# Editing a minibinder against methylglyoxal synthase

Target, bacterial methylglyoxal synthase: MQTLIRSMSAKKYIALAAHERCKNTLVSWAFDNRTALARHTLFATRATGNLIQRATGIHVSKMLSGPLGGDQQIGSLIAEGKIDVLIFFWDPLGNFPHSCDVKALLRLATAWNIPIASNETTANFLLQSPLFEQQVRIAIPGEAMS

Starting binder: GLDEALARAIAGEATFREIRDATLAVFEEMVENGDEGNSDEVIEAKIAFKEYRRRTGEDSESLRRIIDAMERFANDGSATLREVIEALAA

In silico complex, binder last:
């Protein structure tokens, strides 16, 4: 597998998603950190994005709703190198017979070597990293598109 | 409505009564319409009350009970929407 280098700008493109029971935690986290998040570009599924935008005042680019493929739109943007950080608070205690959406999105973000936060603690660690505000070069797969 | 009350609370312009009355009206309508599982409006209202608390420094038992009930509804369903309404109305 060839390895290429991608440049992640100082202004990050951040995808935000949450399962229903995690939505309150994600929106509250975004509100609490709105000053830091305002320096970046935010993407989210429709309902989550609407809540975050109303709570923070930060513009959020809204994908389709989950049932209409919003999580798949986020995955496409990750694969295209248009998302720098995935913040996805998923519910480990929920009964999700079709939980492949969780695994698929996390696998894709991992394959494309972007930071992932699956919980509030990890999201806080990311925001406090100096790298969050800097240009960063990351290794990506060279043949994943072919 | 609640969106206006939330915006005014974030801007530092809403009283407790304004937030409470707007919230109560929306939540009572939700119960009447059978929409008792919708967490989005409760999350917004919780943020409005938390911002009011931050701005004013108020630490009343009433305010703590309201925020706690909203948190329990939104996080794990350990409170019902009717219990949130009871906290708002108390």
């Amino acid at each position: 597998m060839q390895t290429l280098i991608r440049s992640m700008s100082a202004k990050k493109y951040i995808a935000l998603a949450a399962h229903e029971r995690c939505k309150n935690t994600l929106v509250s986290w975004a509100f609490d950190n709105r000053t830091a998040l305002a320096r970046h570009t935010l993407f989210a599924t429709r309902a989550t994005g609407n809540l975050i935008q109303r709570a923070t005042g930060i513009h959020v680019s809204k994908m389709l709703s989950g049932p209409l493929g919003g999580d798949q739109q986020i995955g496409s943007l990750i694969a295209e190198g248009k998302i720098d950080v995935l913040i996805f608070f998923w519910d480990p205690l929920g009964n999700f017979p079709h939980s492949c959406d969780v695994k698929a999105l996390l696998r894709l973000a991992t394959a494309w070597n972007i930071p992932i936060a699956s919980n509030e603690t990890t999201a806080n660690f990311l925001l406090q990293s100096p790298l969050f505000e800097q240009q960063v070069r990351i290794a990506i797969p060279g043949e994943a598109m072919s | 409505g609640l969106d206006e009350a939330l915006a005014r609370a974030i801007a530092g312009e809403a009283t407790f009564r304004e937030i409470r009355d707007a919230t109560l009206a929306v939540f009572e309508e939700m119960v009447e319409n059978g929409d008792e599982g919708n967490s989005d409006e409760v999350i917004e209202a919780k943020i409005a009350f938390k911002e009011y608390r931050r701005r004013t420094g108020e630490d009343s038992e009433s305010l703590r009970r309201i925020i706690d009930a909203m948190e329990r509804f939104a996080n794990d369903g350990s409170a019902t929407l009717r219990e949130v309404i009871e906290a708002l109305a108390a």

None of these binders was made or assayed, and all structures and binding effects are predictions.

## Step 1: D40E

Binder D40, on helix 3, formed a salt bridge with target K23, lay against L51 and sat near the like-charged E20. As a result of D40E, predicted affinity fell sharply, and the starting design remained the parent. The variant had no reliable pose. Since the charge was unchanged, the extra methylene probably misplaced the carboxylate between K23 and E20.

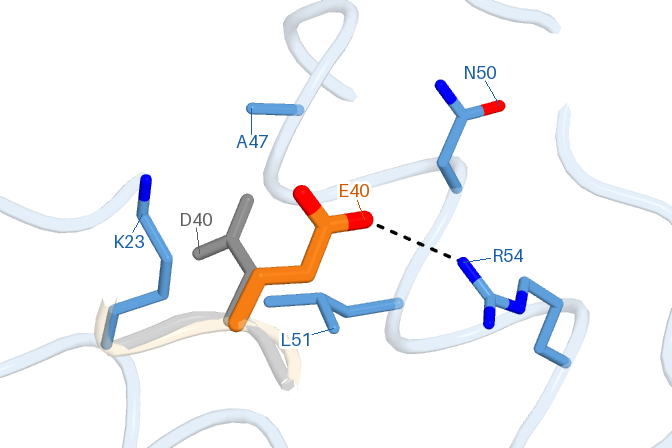
D40E beside target K23, L51 and R54, with the old side chain gray, the new one orange and target residues blue. Only one of the repeated predictions is pictured each time, with dashes for its possible hydrogen bonds; the text follows the consensus of the predictions, so the two can differ.

## Step 2: F27L, E41N, A89E

Binder F27, E41 and A89, on helices 2, 3 and 5, had no consistent contact with the target. Together the edits improved predicted binding, and this variant became the parent. The new residues made no lasting contacts either, so the interface did not explain the gain.

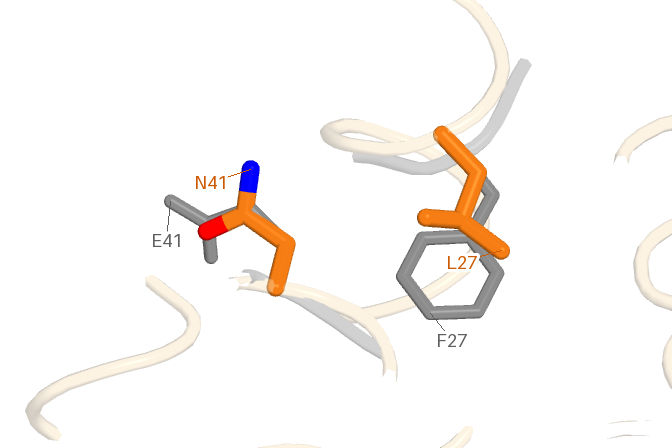
E41N and F27L, with no target residue near enough to draw.

## Step 3: I10L, D40A, E44R

Binder I10, on helix 1, rested on target F31. D40 paired with target K23, while E44, on helix 3, touched target L51 and paired with R54. Given these edits, the variant was expected to fall far short of the parent, and it was dropped. No credible complex emerged. Removing one salt bridge and placing arginine opposite target R54 could both have hurt, but no edit was isolated.

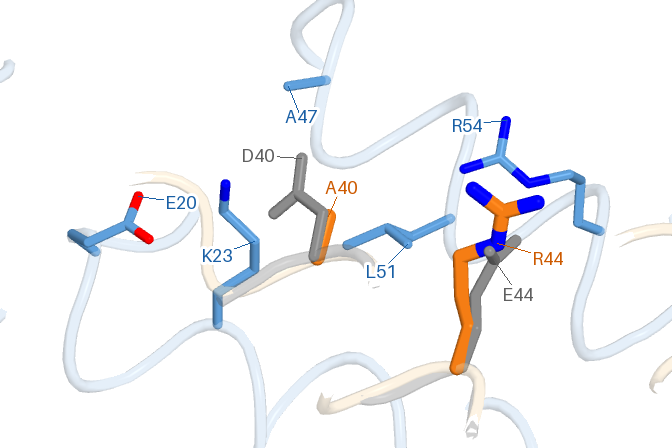
D40A and E44R laid onto the parent's pose, near target E20, K23, L51 and R54.

## Step 4: S39H, I43Y, E71Y

On binder helix 3, S39 hydrogen-bonded to target E20, and I43 nestled against K23, N24 and V27. Binder E71, on helix 4, grazed target N24. The modelled interaction lost much of its strength, so the parent stayed. The pose was uncertain; three bulky rings may have crowded this patch.

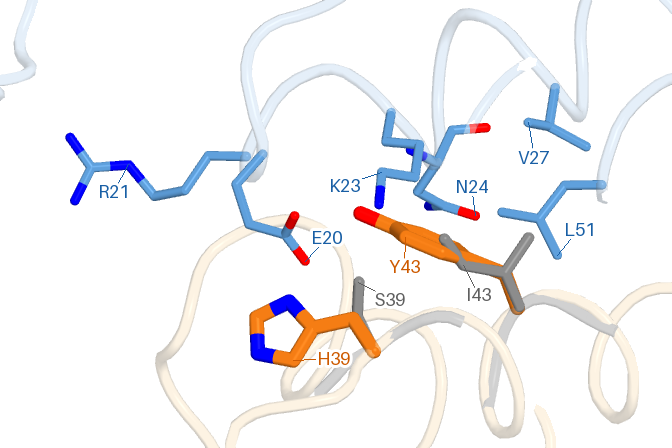
I43Y and S39H laid onto the parent's pose, near target E20, K23, N24 and V27.

## Step 5: I47V

Binder I47, on helix 3, packed against target F31. With valine swapped in, the binder was predicted to be weaker, and isoleucine was kept. V47 still reached F31 but, one carbon smaller, probably covered less of its ring.

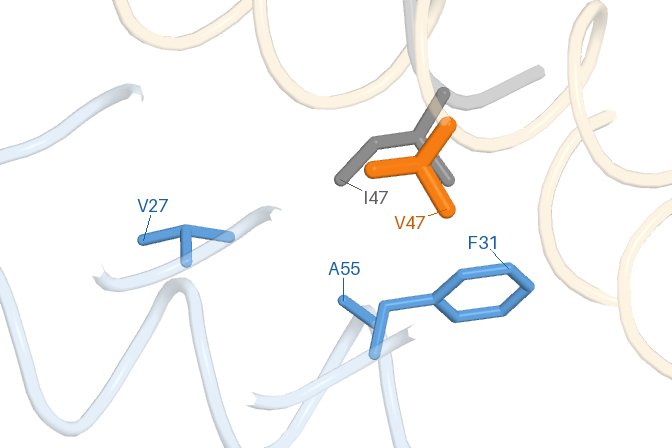
I47V with target V27, F31 and A55.

## Step 6: I47L, E71D, N75K

Binder I47 touched target F31, while on helix 4 E71 brushed target N24 and N75 hydrogen-bonded to it. As a result of these edits, computed affinity decreased, and the parent was retained.

L47 met target S28 and F31, and binder I43 gained target L51. However, D71 only skimmed target N24, K75 only skimmed R21 and N24, and binder D3 lost its salt bridge to target R54. The missing hydrogen bond to N24 was one plausible cost.

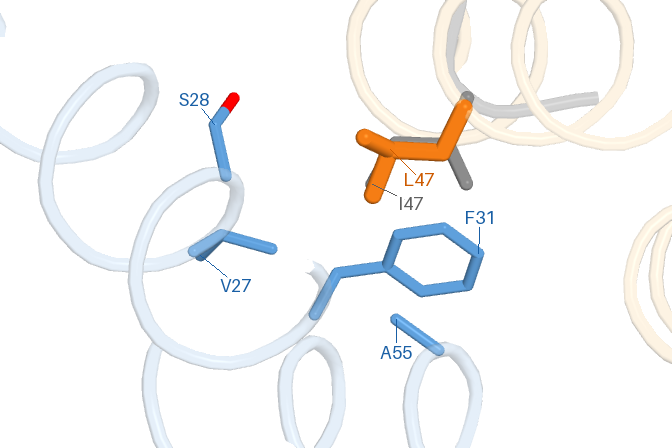
I47L with target V27, S28, F31 and A55.

## Step 7: D3N, I43V, I47V

Binder D3, on helix 1, paired with target R54; I43 contacted target K23, N24 and V27, and I47 contacted F31. The combination severely impaired predicted binding and was discarded. It gave no dependable pose. I47V had already been costly alone, and trimming a second isoleucine may have thinned the packing further.

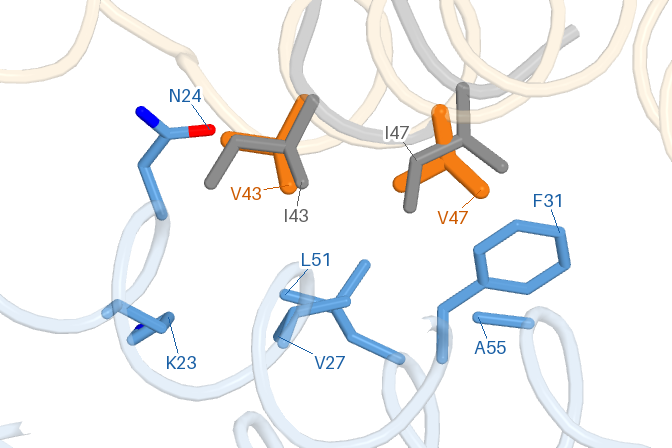
I43V and I47V with target K23, N24, V27 and F31.

## Step 8: D3L

Binder D3 made a salt bridge with target R54. Given D3L, the variant was expected to roughly equal the parent, which stayed in place. L3 lay against R54 instead, suggesting that nonpolar contact with the arginine could stand in for the charge pair.

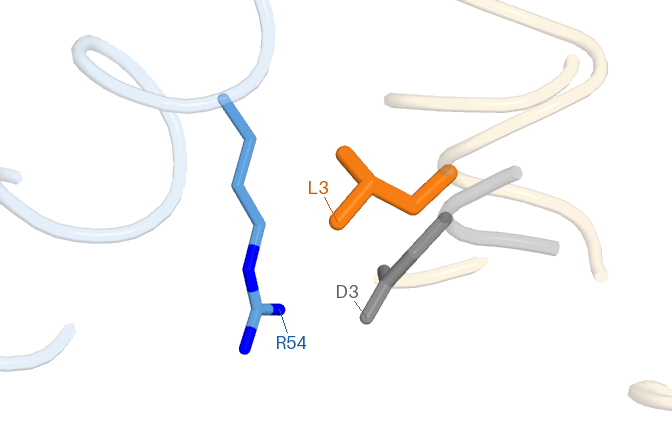
D3L beside target R54.

## Step 9: I43T

Binder I43 sat against target K23, N24 and V27. The predicted interaction weakened greatly with threonine, and the edit was rejected. The model could not place the variant with confidence. Threonine kept the branching but was smaller and polar, so this site probably needed isoleucine's nonpolar bulk.

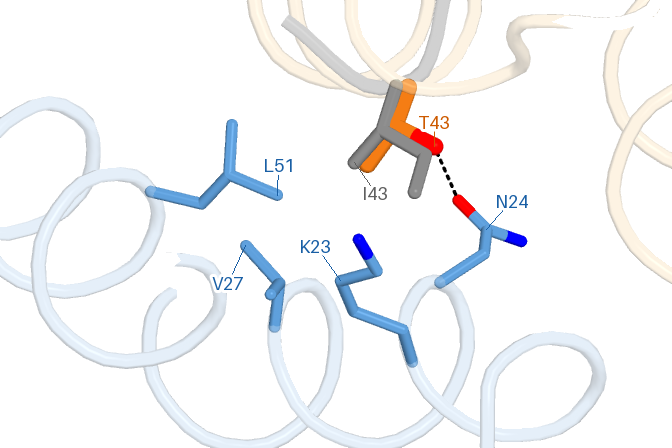
I43T with target K23, N24, V27 and L51.

## Step 10: I10Q

Binder I10 leaned on target F31. Swapping in glutamine left a weaker binder in the prediction, so the parent stood. Q10 still touched F31 and added a hydrogen bond to the backbone of target A55. That bond apparently did not repay the loss of hydrophobic character beside the ring.

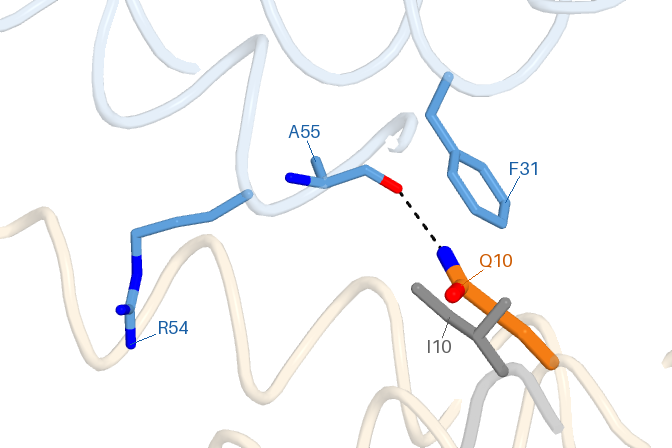
I10Q with target F31, R54 and A55.

## Step 11: D76N

Binder D76, in a loop, made only glancing contact with target R21. After D76N, predicted affinity held about level, and the edit was not carried forward. N76 was equally marginal, so the charge there seemed to matter little.

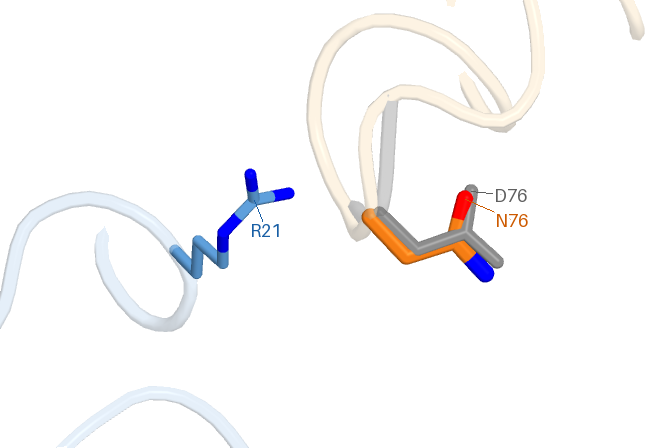
D76N near target R21.

## Step 12: E29Q, S39I, F49L

Binder S39 hydrogen-bonded to target E20, whereas E29 (helix 2) and F49 (helix 3) had no stable target contact. These edits improved computed binding, and all three entered the parent. I39 packed against target E20 and K23, while Q29 and L49 stayed out of contact. Covering the aliphatic stems of those charged residues may have helped, though S39I was never tried alone.

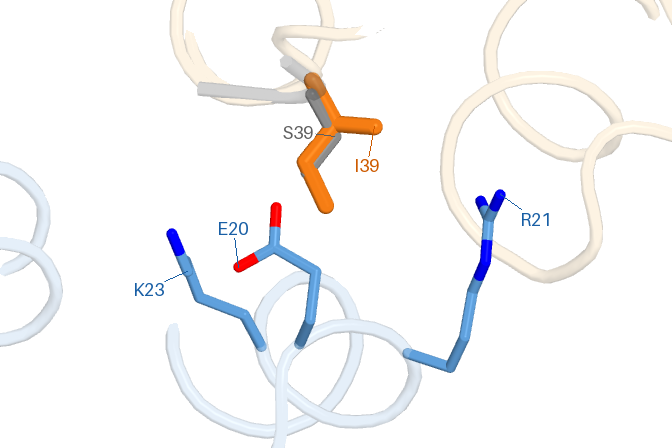
S39I with target E20, R21 and K23.

## Step 13: E44L

Binder E44 lay along target R54 and formed a salt bridge with it. Given E44L, the variant was expected to surpass the parent by a wide margin, and it became the new parent.

L44 contacted target L51, R54 and A55, and binder N41, introduced in step 2, gained a hydrogen bond to target R54. Leucine probably suited this largely nonpolar patch better than a carboxylate, which is costly to strip of water, while N41 supplied a polar partner for the arginine.

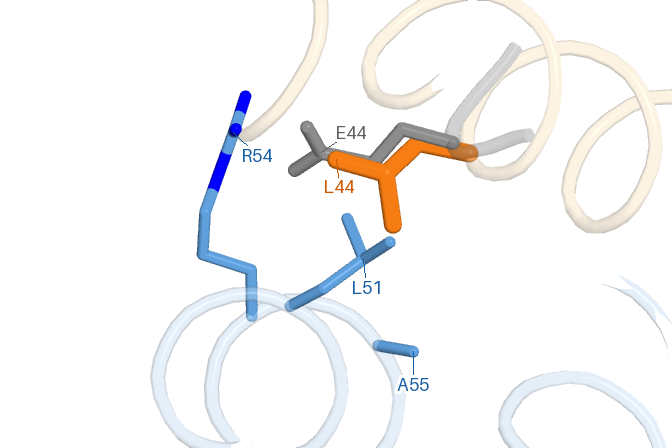
E44L with target L51, R54 and A55.

## Step 14: L6F, I43L, E51R

Binder L6, on helix 1, grazed target R54 and A55. I43 packed against target K23, N24 and V27, and binder E51, on helix 3, against target F31. The modelled interaction fell far below the parent's, and the edits were dropped. No trustworthy pose was found. Altered branching at position 43, a bulkier residue 6 or a positive charge near target R34 could each have contributed.

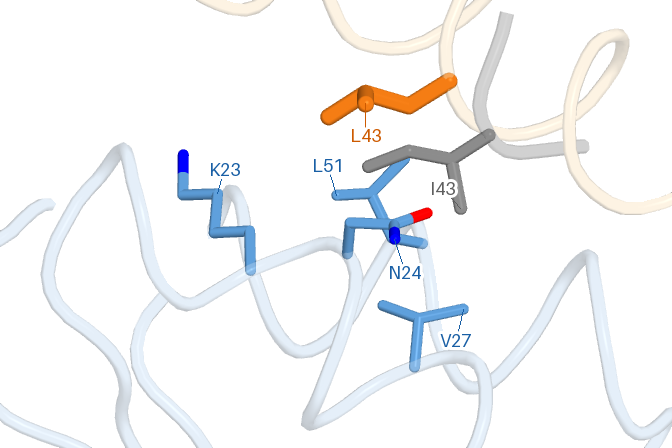
I43L with target K23, N24, V27 and L51.

## Step 15: I10F, I47L, N75Q

Binder I10 and I47 both touched target F31, and N75 hydrogen-bonded to target N24. With these edits swapped in, the binder was predicted to bind much like the parent, which was kept.

F10 spread over target F31, R54 and A55, L47 over V27, S28 and F31, and Q75 hydrogen-bonded to N24 and T25. Binder E51 gained a salt bridge with target R34, but binder R54 also approached that like charge. Binder I39 lost target E20, and N41 lost its bond to target R54. The gains and losses seemed to cancel.

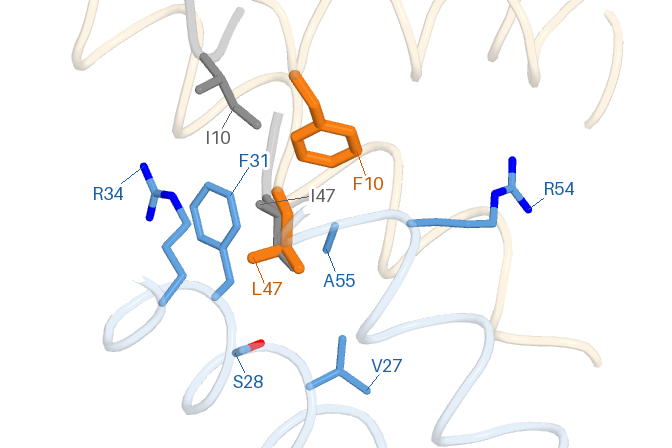
I47L and I10F with target V27, S28, F31, R54 and A55.

## Step 16: I43K, K46Y, N75Y

Binder I43 contacted target K23, N24 and V27. K46, on helix 3, hydrogen-bonded to target N24 and S28, and N75 to N24. As a result of the three edits, predicted affinity dropped steeply, leaving the parent unchanged. The variant's placement was unreliable. Lysine beside target K23 and two tyrosines in place of hydrogen-bonding partners plausibly disrupted the region around N24.

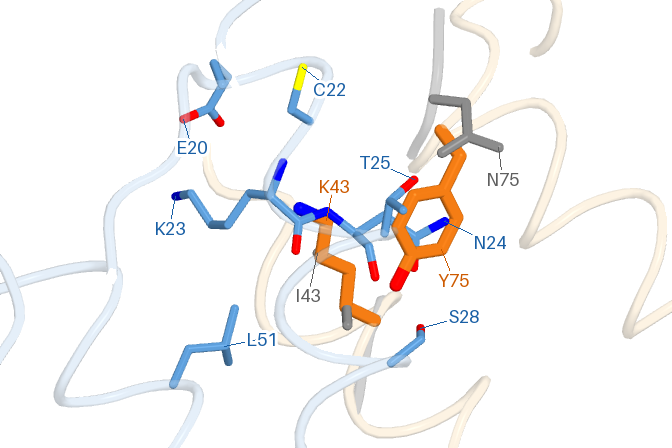
I43K and N75Y laid onto the parent's pose, near target K23, N24, T25 and S28.

## Step 17: D3M, E71R, A74S

Binder D3 paired with target R54. On helix 4, E71 hydrogen-bonded to target N24 in this parent, and A74 sat against it. This set impaired predicted binding and was not adopted. M3 packed against target R54 and S74 still met N24, but R71 hardly reached N24. Since D3L had been neutral, the helix 4 edits were the likelier cause, though neither was isolated.

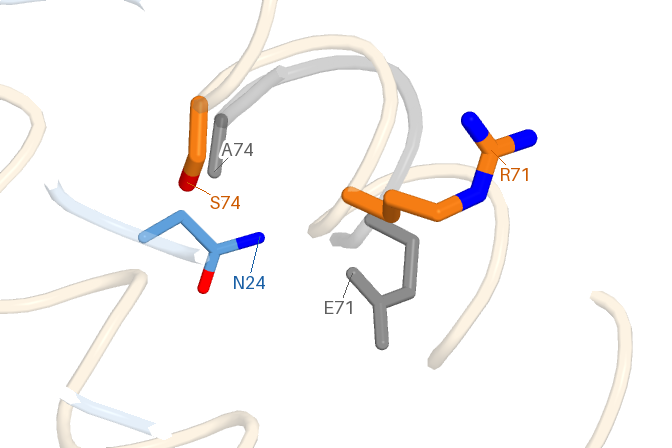
A74S and E71R beside target N24.

## Final design

The best design came from step 13 and carried F27L, E29Q, S39I, E41N, E44L, F49L and A89E. Its modelled interface was confident, and it was predicted to bind far better than the start.

Final binder: GLDEALARAIAGEATFREIRDATLAVLEQMVENGDEGNIDNVILAKIALKEYRRRTGEDSESLRRIIDAMERFANDGSATLREVIEALEA

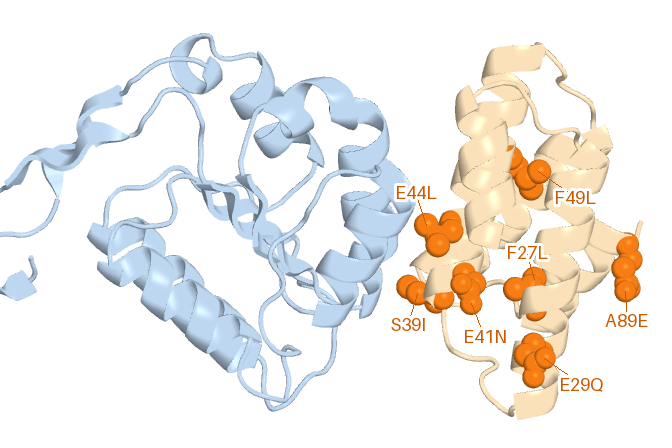
The final complex, with the target pale blue, the binder pale orange and side chains changed from the start as orange spheres.

## What the target wants

The predictions favored a nonpolar strip led by binder helix 3: I43 against target K23, N24 and V27, L44 against L51, R54 and A55, and I47 with I10 against F31. Leucine at 44 gave the clearest gain, and isoleucine at 39 belonged to an improved combination. Phenylalanine at 10 and leucine at 47 were tolerated within one set of edits.

Around that strip, the predictions favored well-placed polar groups: the short acid D40 for target K23, N41 for target R54, and K46, E71 and N75 for target N24, with the small A74 alongside. Binder position 3 accepted aspartate or leucine, and position 76 aspartate or asparagine.

They argued against lengthening binder D40, shrinking I47, making I10 polar or replacing I43; every variant altered at 43 lost its pose, although only threonine was tried alone. Less certainly, they disfavored large rings around target N24 and positive charges facing target K23, R34 or R54.